# Designing a minibinder against a Bacteroidota transcription elongation factor

The target is a transcription elongation factor from Bacteroidota.

Target sequence: MACYFLHVLFNLTNMRTIINKLDYSRIQQCINEAKQFKSISVVEANSLMNELKLGKLVEPEEIPNNVVTMHSIVTIVFMDSNKRVEFQLVYPDKADVKNNKISIFSPIATALIGYQIGDEIEWCVPAGMTKIKIESIAYQPEAAGHFNL

Starting binder sequence: SAAARRAKEKRVFAKLGKIFRESGVLSPADLKQLLGITGAINKGAPADDLFEQLTFALVDFNARQKKISSPAKMKRIRKMFAKLAKAMQDYLA

Backbone model:
């Protein structure tokens, strides 16, 4: 919790994430369903709800093309190691780690939603605090005109 | 050691409480809530539970203030958040 609290404080201090209203509504619904079926922990649910509440809400057509949204394919860099990872943010029922489709309920996906290319995000690993950078977005549905995914 | 870890936890919650008291941006009700959380470290509450409670409380506080506070007051609120962040960076170092 200490590391996540620091992540939230950085968001409250400097960074404003941008969330499209459609993603906001769909993620809330997923959380509500997951709570009903007990397929999300209280910590995961609260963390994701906090990220949504911190974001500036815009219409899907208003989202900047450099913002991480649901279904976006993103490349991140772990700045300590220069290791690069590419994955797609997906809803829980579409998760497929083998094909790099990572559930929005995962800690890494929760930490990235709404951030922009070039943003550096403090993130906790077992070895301590690390910094991840959003390097590129290969696909953003809104930029491609895909508003109904 | 466990005693050293607990002493470190008490020190950071004391510092967070001091930042809240000195911020000048908290209503009496909000200050009471936040100091109740930080002070619970001295009553045996687990640090992780208190960090979770602070997270929820500050997200809620920020959301409420965004609706009603002037830009100047929001700048002062963000300064408080920055001081809290610095204290937590030092704690996690």
């Amino acid at each position: 919790m200490a590391c996540y609290f620091l992540h939230v404080l950085f968001n409250l201090t400097n960074m404003r994430t941008i969330i499209n209203k459609l993603d906001y509504s769909r993620i809330q619904q997923c959380i509500n369903e997951a709570k009903q079926f007990k397929s999300i922990s209280v910590v995961e649910a609260n963390s994701l709800m906090n990220e949504l509440k911190l974001g500036k809400l815009v219409e899907p057509e208003e989202i900047p093309n450099n913002v991480v949204t649901m279904h976006s394919i993103v490349t991140i860099v772990f700045m300590d190691s220069n290791k690069r990872v590419e994955f797609q943010l997906v809803y829980p029922d579409k998760a497929d780690v083998k094909n790099n489709k990572i559930s929005i309920f995962s800690p890494i996906a929760t930490a990235l939603i709404g951030y922009q290319i070039g943003d550096e995000i403090e993130w906790c690993v077992p070895a301590g605090m690390t910094k991840i950078k959003i390097e590129s977005i290969a696909y953003q549905p809104e930029a491609a005109g895909h508003f109904n995914l | 050691s466990a005693a050293a870890r607990r002493a470190k936890e008490k020190r950071v919650f004391a510092k967070l409480g001091k930042i809240f008291r000195e911020s000048g941006v908290l209503s009496p009700a909000d200050l009471k809530q936040l100091l109740g959380i930080t002070g619970a470290i001295n009553k045996g509450a687990p640090a992780d539970d208190l960090f979770e409670q602070l997270t929820f409380a500050l997200v809620d506080f920020n959301a409420r203030q965004k609706k009603i506070s002037s830009p100047a007051k929001m700048k002062r609120i963000r300064k408080m958040f920055a001081k809290l962040a610095k204290a937590m960076q030092d704690y996690l170092a």

Every structure and outcome here is a computed prediction, and none has been measured in the lab.

## Step 1: Phenylalanine 56 to threonine, alanine 82 to proline

Do these substitutions make the binder hold the target less well than the starting design, our first reference? No, it is predicted to bind better, and becomes the new reference.

Pro82 rests against target Thr13, where alanine made a backbone hydrogen bond. Position 56 only grazes target Asn50 before and after. Elsewhere, binder Asp60 gains a salt bridge to target Lys53, while binder Ala85 loses target Phe10. The bridge may help, but neither substitution can take the credit alone.

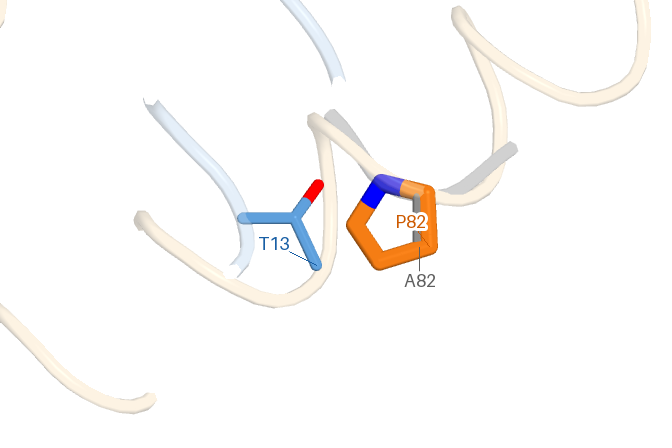
Alanine 82 to proline beside target Thr13, with the old side chain gray, the new one orange and the target blue. Here and below, any dashes link polar atoms that lie close in one sampled model; the discussion ignores those that don't recur across predictions.

## Step 2: Phenylalanine 51 to serine, leucine 54 to threonine, methionine 88 to leucine, glutamine 89 to glutamate

Would I regret ordering this variant? Probably, since predicted binding gets far worse.

In the reference, binder Phe51, Leu54 and Met88 surround target Phe5, and binder Gln89 lies against target Leu6 and Phe10. The variant cannot be placed reliably on the target. Small polar residues at 51 and 54 plausibly strip away the hydrophobic cover around target Phe5.

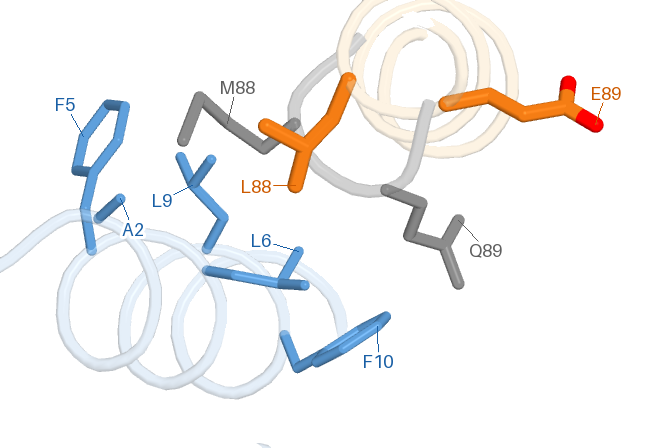
Methionine 88 to leucine and glutamine 89 to glutamate, overlaid on the reference pose near target Phe5, Leu6 and Phe10.

## Step 3: Glutamate 52 to alanine, leucine 58 to arginine, arginine 78 to tyrosine

Which way, if any, does this set move binding? Sharply downward in the prediction.

Binder Glu52 had hydrogen-bonded to target Asn46, while Leu58 met target Phe5 and Arg78 met target Met15. No dependable bound arrangement remains. Burying arginine's charge in a hydrophobic patch is one likely cost.

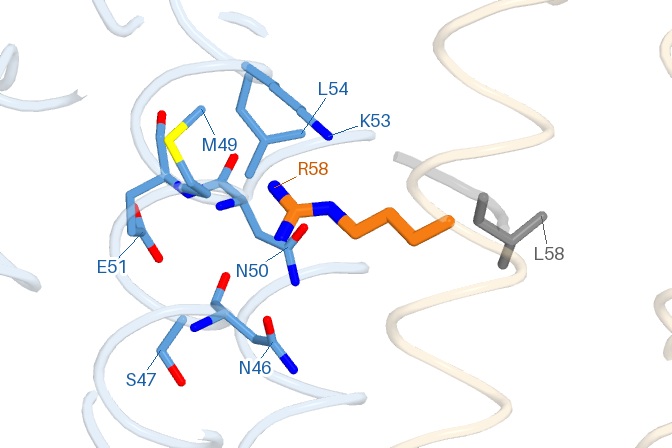
Leucine 58 to arginine, overlaid on the reference pose with target Asn46, Asn50, Lys53 and Leu54.

## Step 4: Aspartate 48 to isoleucine, aspartate 60 to glutamine

Does this variant bind less well than the reference? Yes, its computed binding is weaker.

Ile48 touches target Met1 as aspartate did, but neutral Gln60 gives up the salt bridge to target Lys53. That loss is the likelier explanation, and binder Ala85 regaining target Phe10 does not rescue the variant.

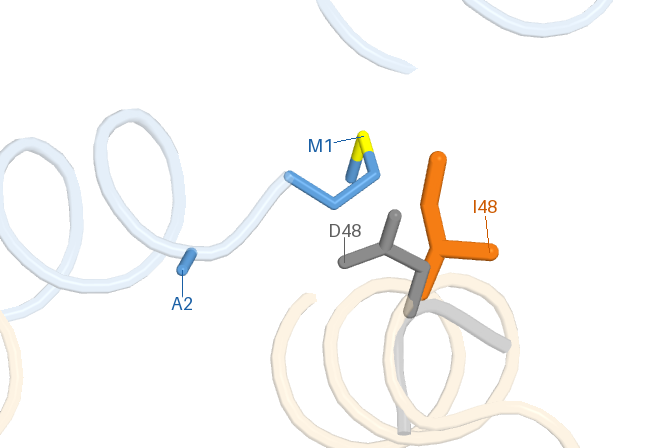
Aspartate 48 to isoleucine beside target Met1 and Ala2.

## Step 5: Phenylalanine 51 to leucine, arginine 78 to glutamate, leucine 84 to phenylalanine, alanine 85 to glycine

Is this an order I would regret? Probably, as binding is expected to get worse.

Leu51 and Phe84 keep their predecessors' partners. Glu78, however, leaves target Met15, and Gly85 only brushes target Leu9, where alanine sat snugly. Binder Gln89 also loses target Leu6 and Phe10, and binder Leu92 loses target Ala2. Flexible glycine may loosen this fourth helix of the binder.

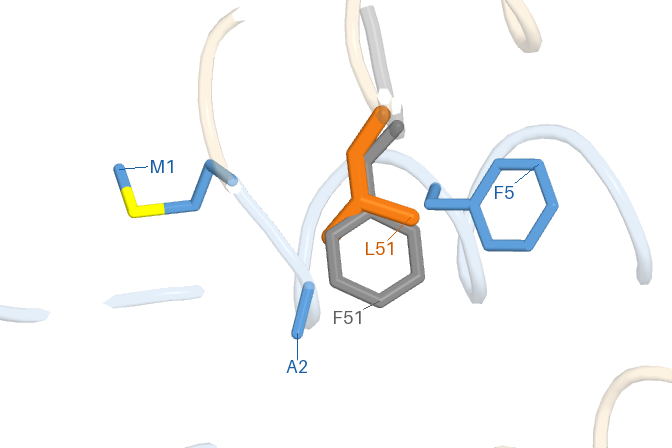
Phenylalanine 51 to leucine beside target Met1, Ala2 and Phe5.

## Step 6: Valine 59 to tyrosine, lysine 66 to methionine, methionine 88 to tryptophan

Where do these substitutions take binding? A long way down, by prediction.

In the reference, Val59 fits against target Asn50, Lys53 and Leu54, Lys66 against target Met15, and Met88 against target Ala2, Phe5 and Leu6. The variant finds no convincing placement, perhaps because the two aromatic rings are too bulky.

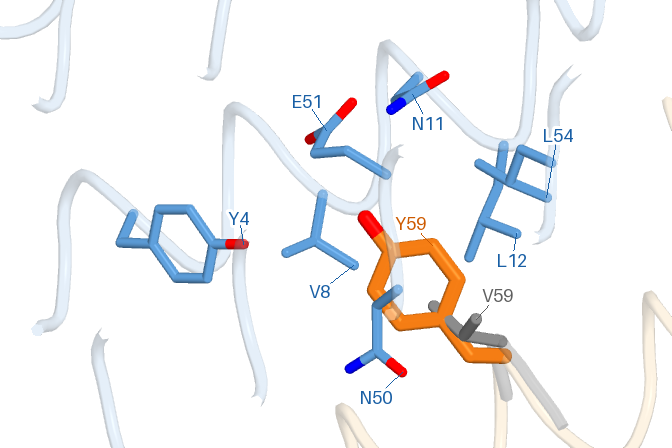
Valine 59 to tyrosine with target Tyr4, Val8, Asn50 and Leu54.

## Step 7: Proline 82 to isoleucine, methionine 88 to isoleucine, glutamine 89 to methionine

Is this a weaker binder than the reference? Yes, it is predicted to be far weaker.

The replaced residues lined the target's first helix from Ala2 to Thr13, and the new complex is too uncertain to read. Branched isoleucine may fit poorly where flexible Met88 did, though the other substitutions could be responsible.

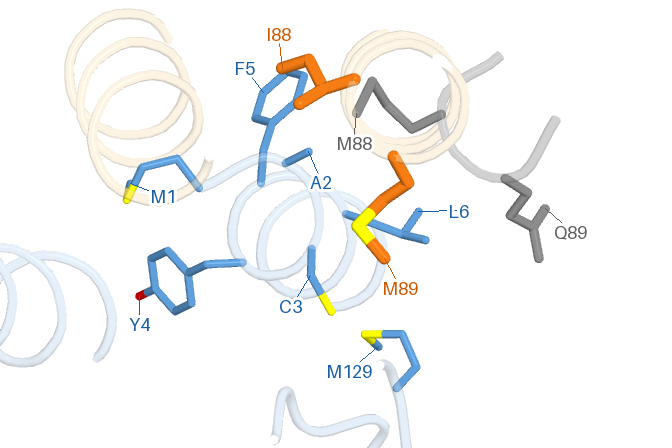
Methionine 88 to isoleucine and glutamine 89 to methionine, overlaid on the reference pose near target Ala2, Phe5 and Leu6.

## Step 8: Threonine 55 to serine, glutamine 65 to glutamate, alanine 87 to leucine

Would ordering this trio be cause for regret? No, it improves predicted binding, and all three substitutions join the reference.

Ser55 keeps threonine's contacts with target Tyr4 and Val8, while positions 65 and 87 have no lasting target contact before or after. The gains appear elsewhere: binder Leu16 reaches target Phe5, binder Met88 adds target Leu9, and binder Arg78 hydrogen-bonds to the backbone of target Leu12. The helices may be settling into a closer fit.

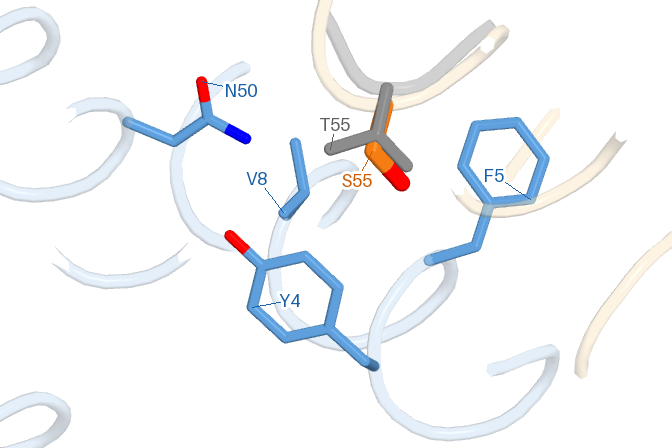
Threonine 55 to serine among target Tyr4, Phe5, Val8 and Asn50.

## Step 9: Glutamate 52 to isoleucine, leucine 58 to serine, arginine 78 to tyrosine, glutamine 89 to valine

In what direction, if any, does binding shift? The prediction falls steeply.

No trustworthy complex emerges, so the old contacts are the only guide. Isoleucine cannot replace Glu52's hydrogen bond to target Asn46, and serine offers target Phe5 less surface than Leu58. Tyrosine is also unlikely to reproduce Arg78's bonds to the backbone of target Leu12 and Thr13.

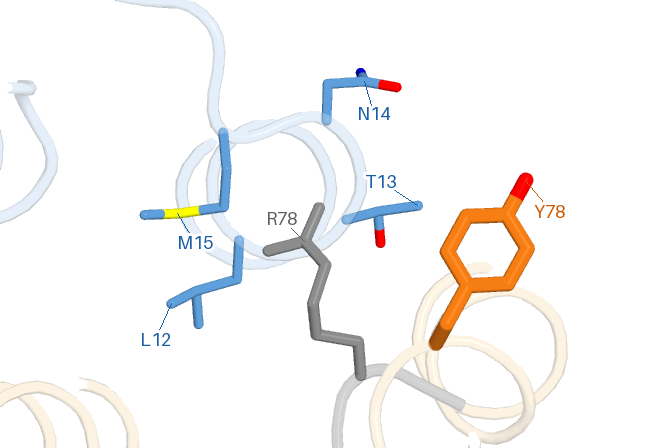
Arginine 78 to tyrosine, overlaid on the reference pose near target Leu12, Thr13 and Met15.

## Step 10: Alanine 3 to lysine, leucine 16 to methionine

Does this pair weaken binding? No, modelled binding is about the same, and the reference stays.

Position 3 makes no consistent target contact either way. Met16 meets target Phe5 as leucine did, suggesting that either hydrophobic side chain serves.

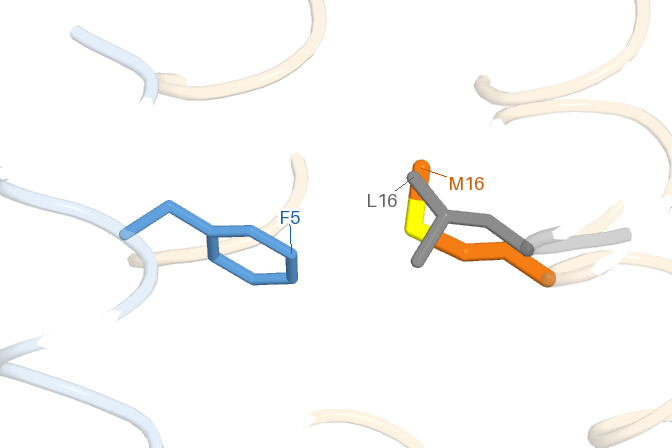
Leucine 16 to methionine beside target Phe5.

## Step 11: Leucine 16 to methionine, glutamine 89 to glutamate

Would I regret choosing this pair? Not really, as predicted binding is essentially unchanged, though neither substitution is kept.

Met16 again meets target Phe5, and Glu89, shaped much like glutamine, still lies against target Leu6 and Phe10. This suggests that glutamate was not the main problem in step 2.

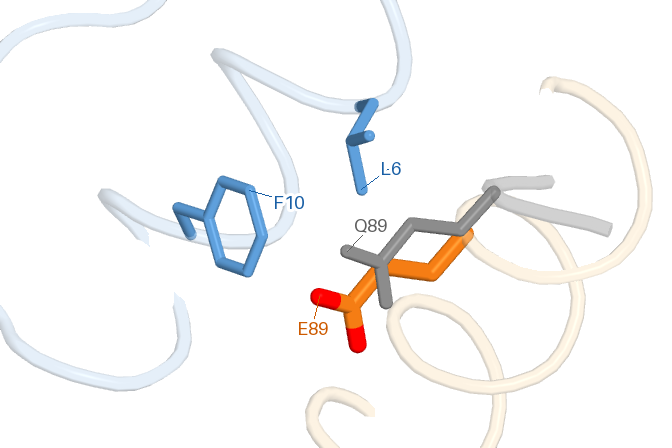
Glutamine 89 to glutamate beside target Leu6 and Phe10.

## Step 12: Serine 1 to glycine, leucine 16 to methionine, proline 46 to aspartate

Which way does binding go with this set? It is predicted to stay roughly put, so the reference stands.

Binder positions 1 and 46 sit in loops and do not steadily engage the target in either version. Met16 preserves the contact with target Phe5.

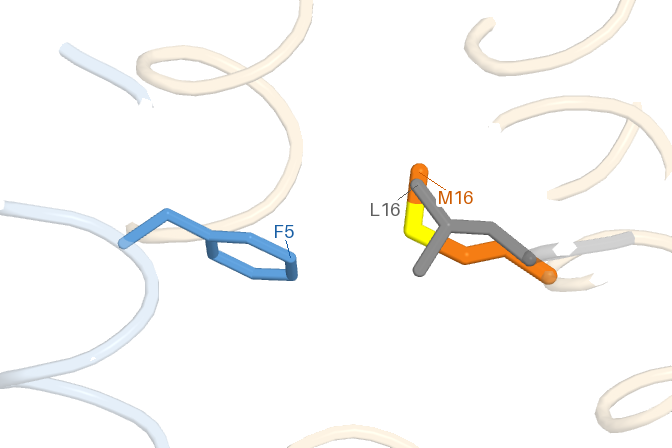
Leucine 16 to methionine next to target Phe5.

## Step 13: Alanine 3 to lysine, glutamate 22 to lysine, alanine 63 to valine, leucine 84 to methionine

Does this variant bind less well than the reference? No, it is computed to bind better, and all four substitutions carry forward.

Val63 reaches target Lys53, which alanine did not. Met84 keeps leucine's contact with target Leu9 and adds target Phe5. Neither new lysine engages the target, so the extra packing is the likeliest source of the gain.

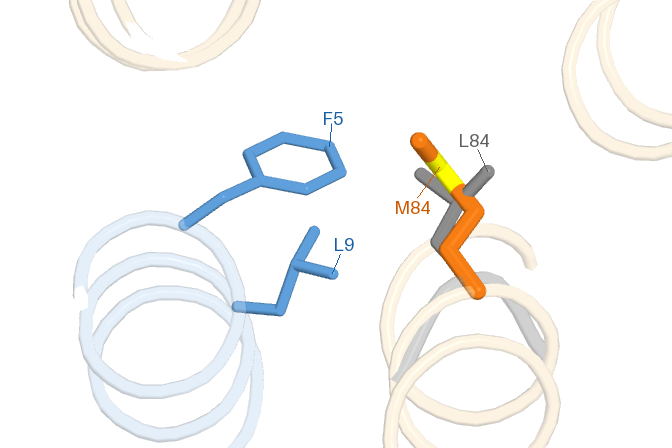
Leucine 84 to methionine beside target Phe5 and Leu9.

## Step 14: Serine 55 to valine, lysine 66 to leucine, arginine 78 to lysine, glutamine 89 to arginine

Is this a variant I would be sorry to order? Probably, because predicted binding is much worse.

Val55 adds target Phe5 and Asn50, Leu66 settles against target Met15, and Arg89 forms a salt bridge with target Glu122. But Lys78 lacks arginine's hydrogen bonds to the target backbone, and binder positions 85 and 89 both lose target Phe10. These losses may outweigh the new contacts.

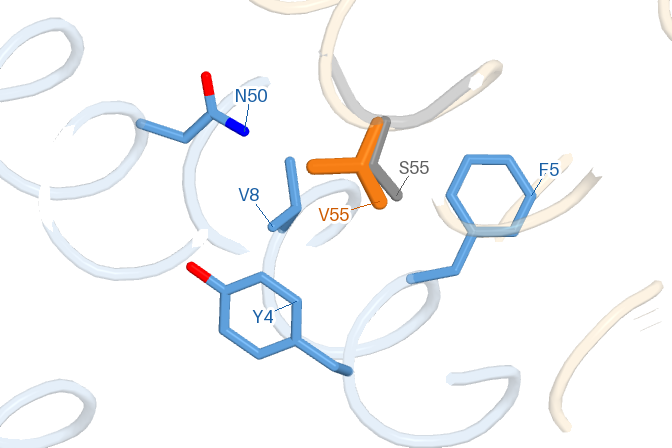
Serine 55 to valine among target Tyr4, Phe5, Val8 and Asn50.

## Step 15: Leucine 58 to methionine, valine 59 to tryptophan, proline 82 to leucine, leucine 92 to isoleucine

How, if at all, does this set move binding? Far downward, according to the prediction.

Trp59, Leu82 and Ile92 retain the old partners, but Met58 only skims target Phe5. Binder Asp60 and Val63 both lose target Lys53, and binder Ser55 loses target Val8. Bulky tryptophan may be wedging the binder's third helix away.

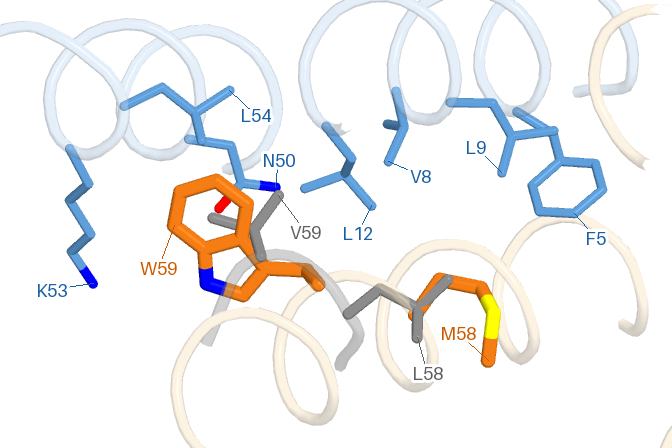
Valine 59 to tryptophan and leucine 58 to methionine near target Phe5, Asn50, Lys53 and Leu54.

## What this target wants from a binder

The best design comes from step 13 and combines the substitutions of steps 1, 8 and 13. It is predicted to bind far better than the start, with a confidently modelled interface.

Final binder sequence: SAKARRAKEKRVFAKLGKIFRKSGVLSPADLKQLLGITGAINKGAPADDLFEQLSTALVDFNVREKKISSPAKMKRIRKMFPKMAKLMQDYLA

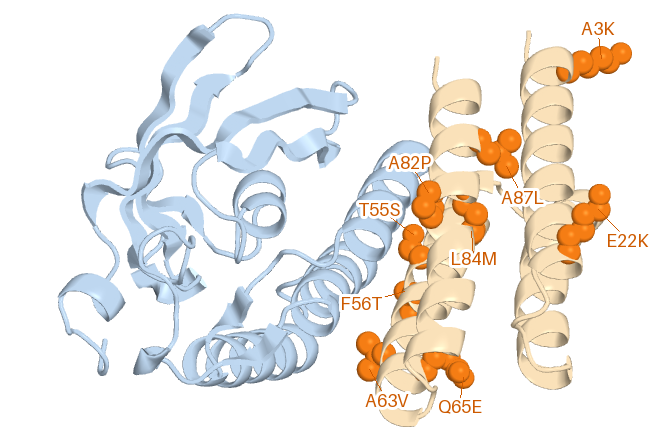
The final complex, with the target pale blue, the binder pale orange and side chains that differ from the start as orange spheres.

The predictions favor a hydrophobic cradle for the target's first helix, especially its Phe5. Binder Phe51, Leu54, Leu58, Met84 and Met88 supply it, along with leucine or methionine at 16. Binder Phe81 and Leu92 cover opposite ends of that target helix, while Ala85 and glutamine or glutamate at 89 meet target Phe10.

Around that core, they favor specific polar partners: binder Arg78 for the backbone of target Leu12 and Thr13, Asp60 for target Lys53, Glu52 for target Asn46 and Thr56 for target Asn50. Compact residues suit binder positions 55, 59, 63 and 82.

They disfavor polar or charged residues in the cradle, large aromatics at 59, glycine at 85, and replacing binder Leu58, Asp60, Arg78 or Met88. Because these substitutions all came in groups, each preference is an inference rather than an isolated effect.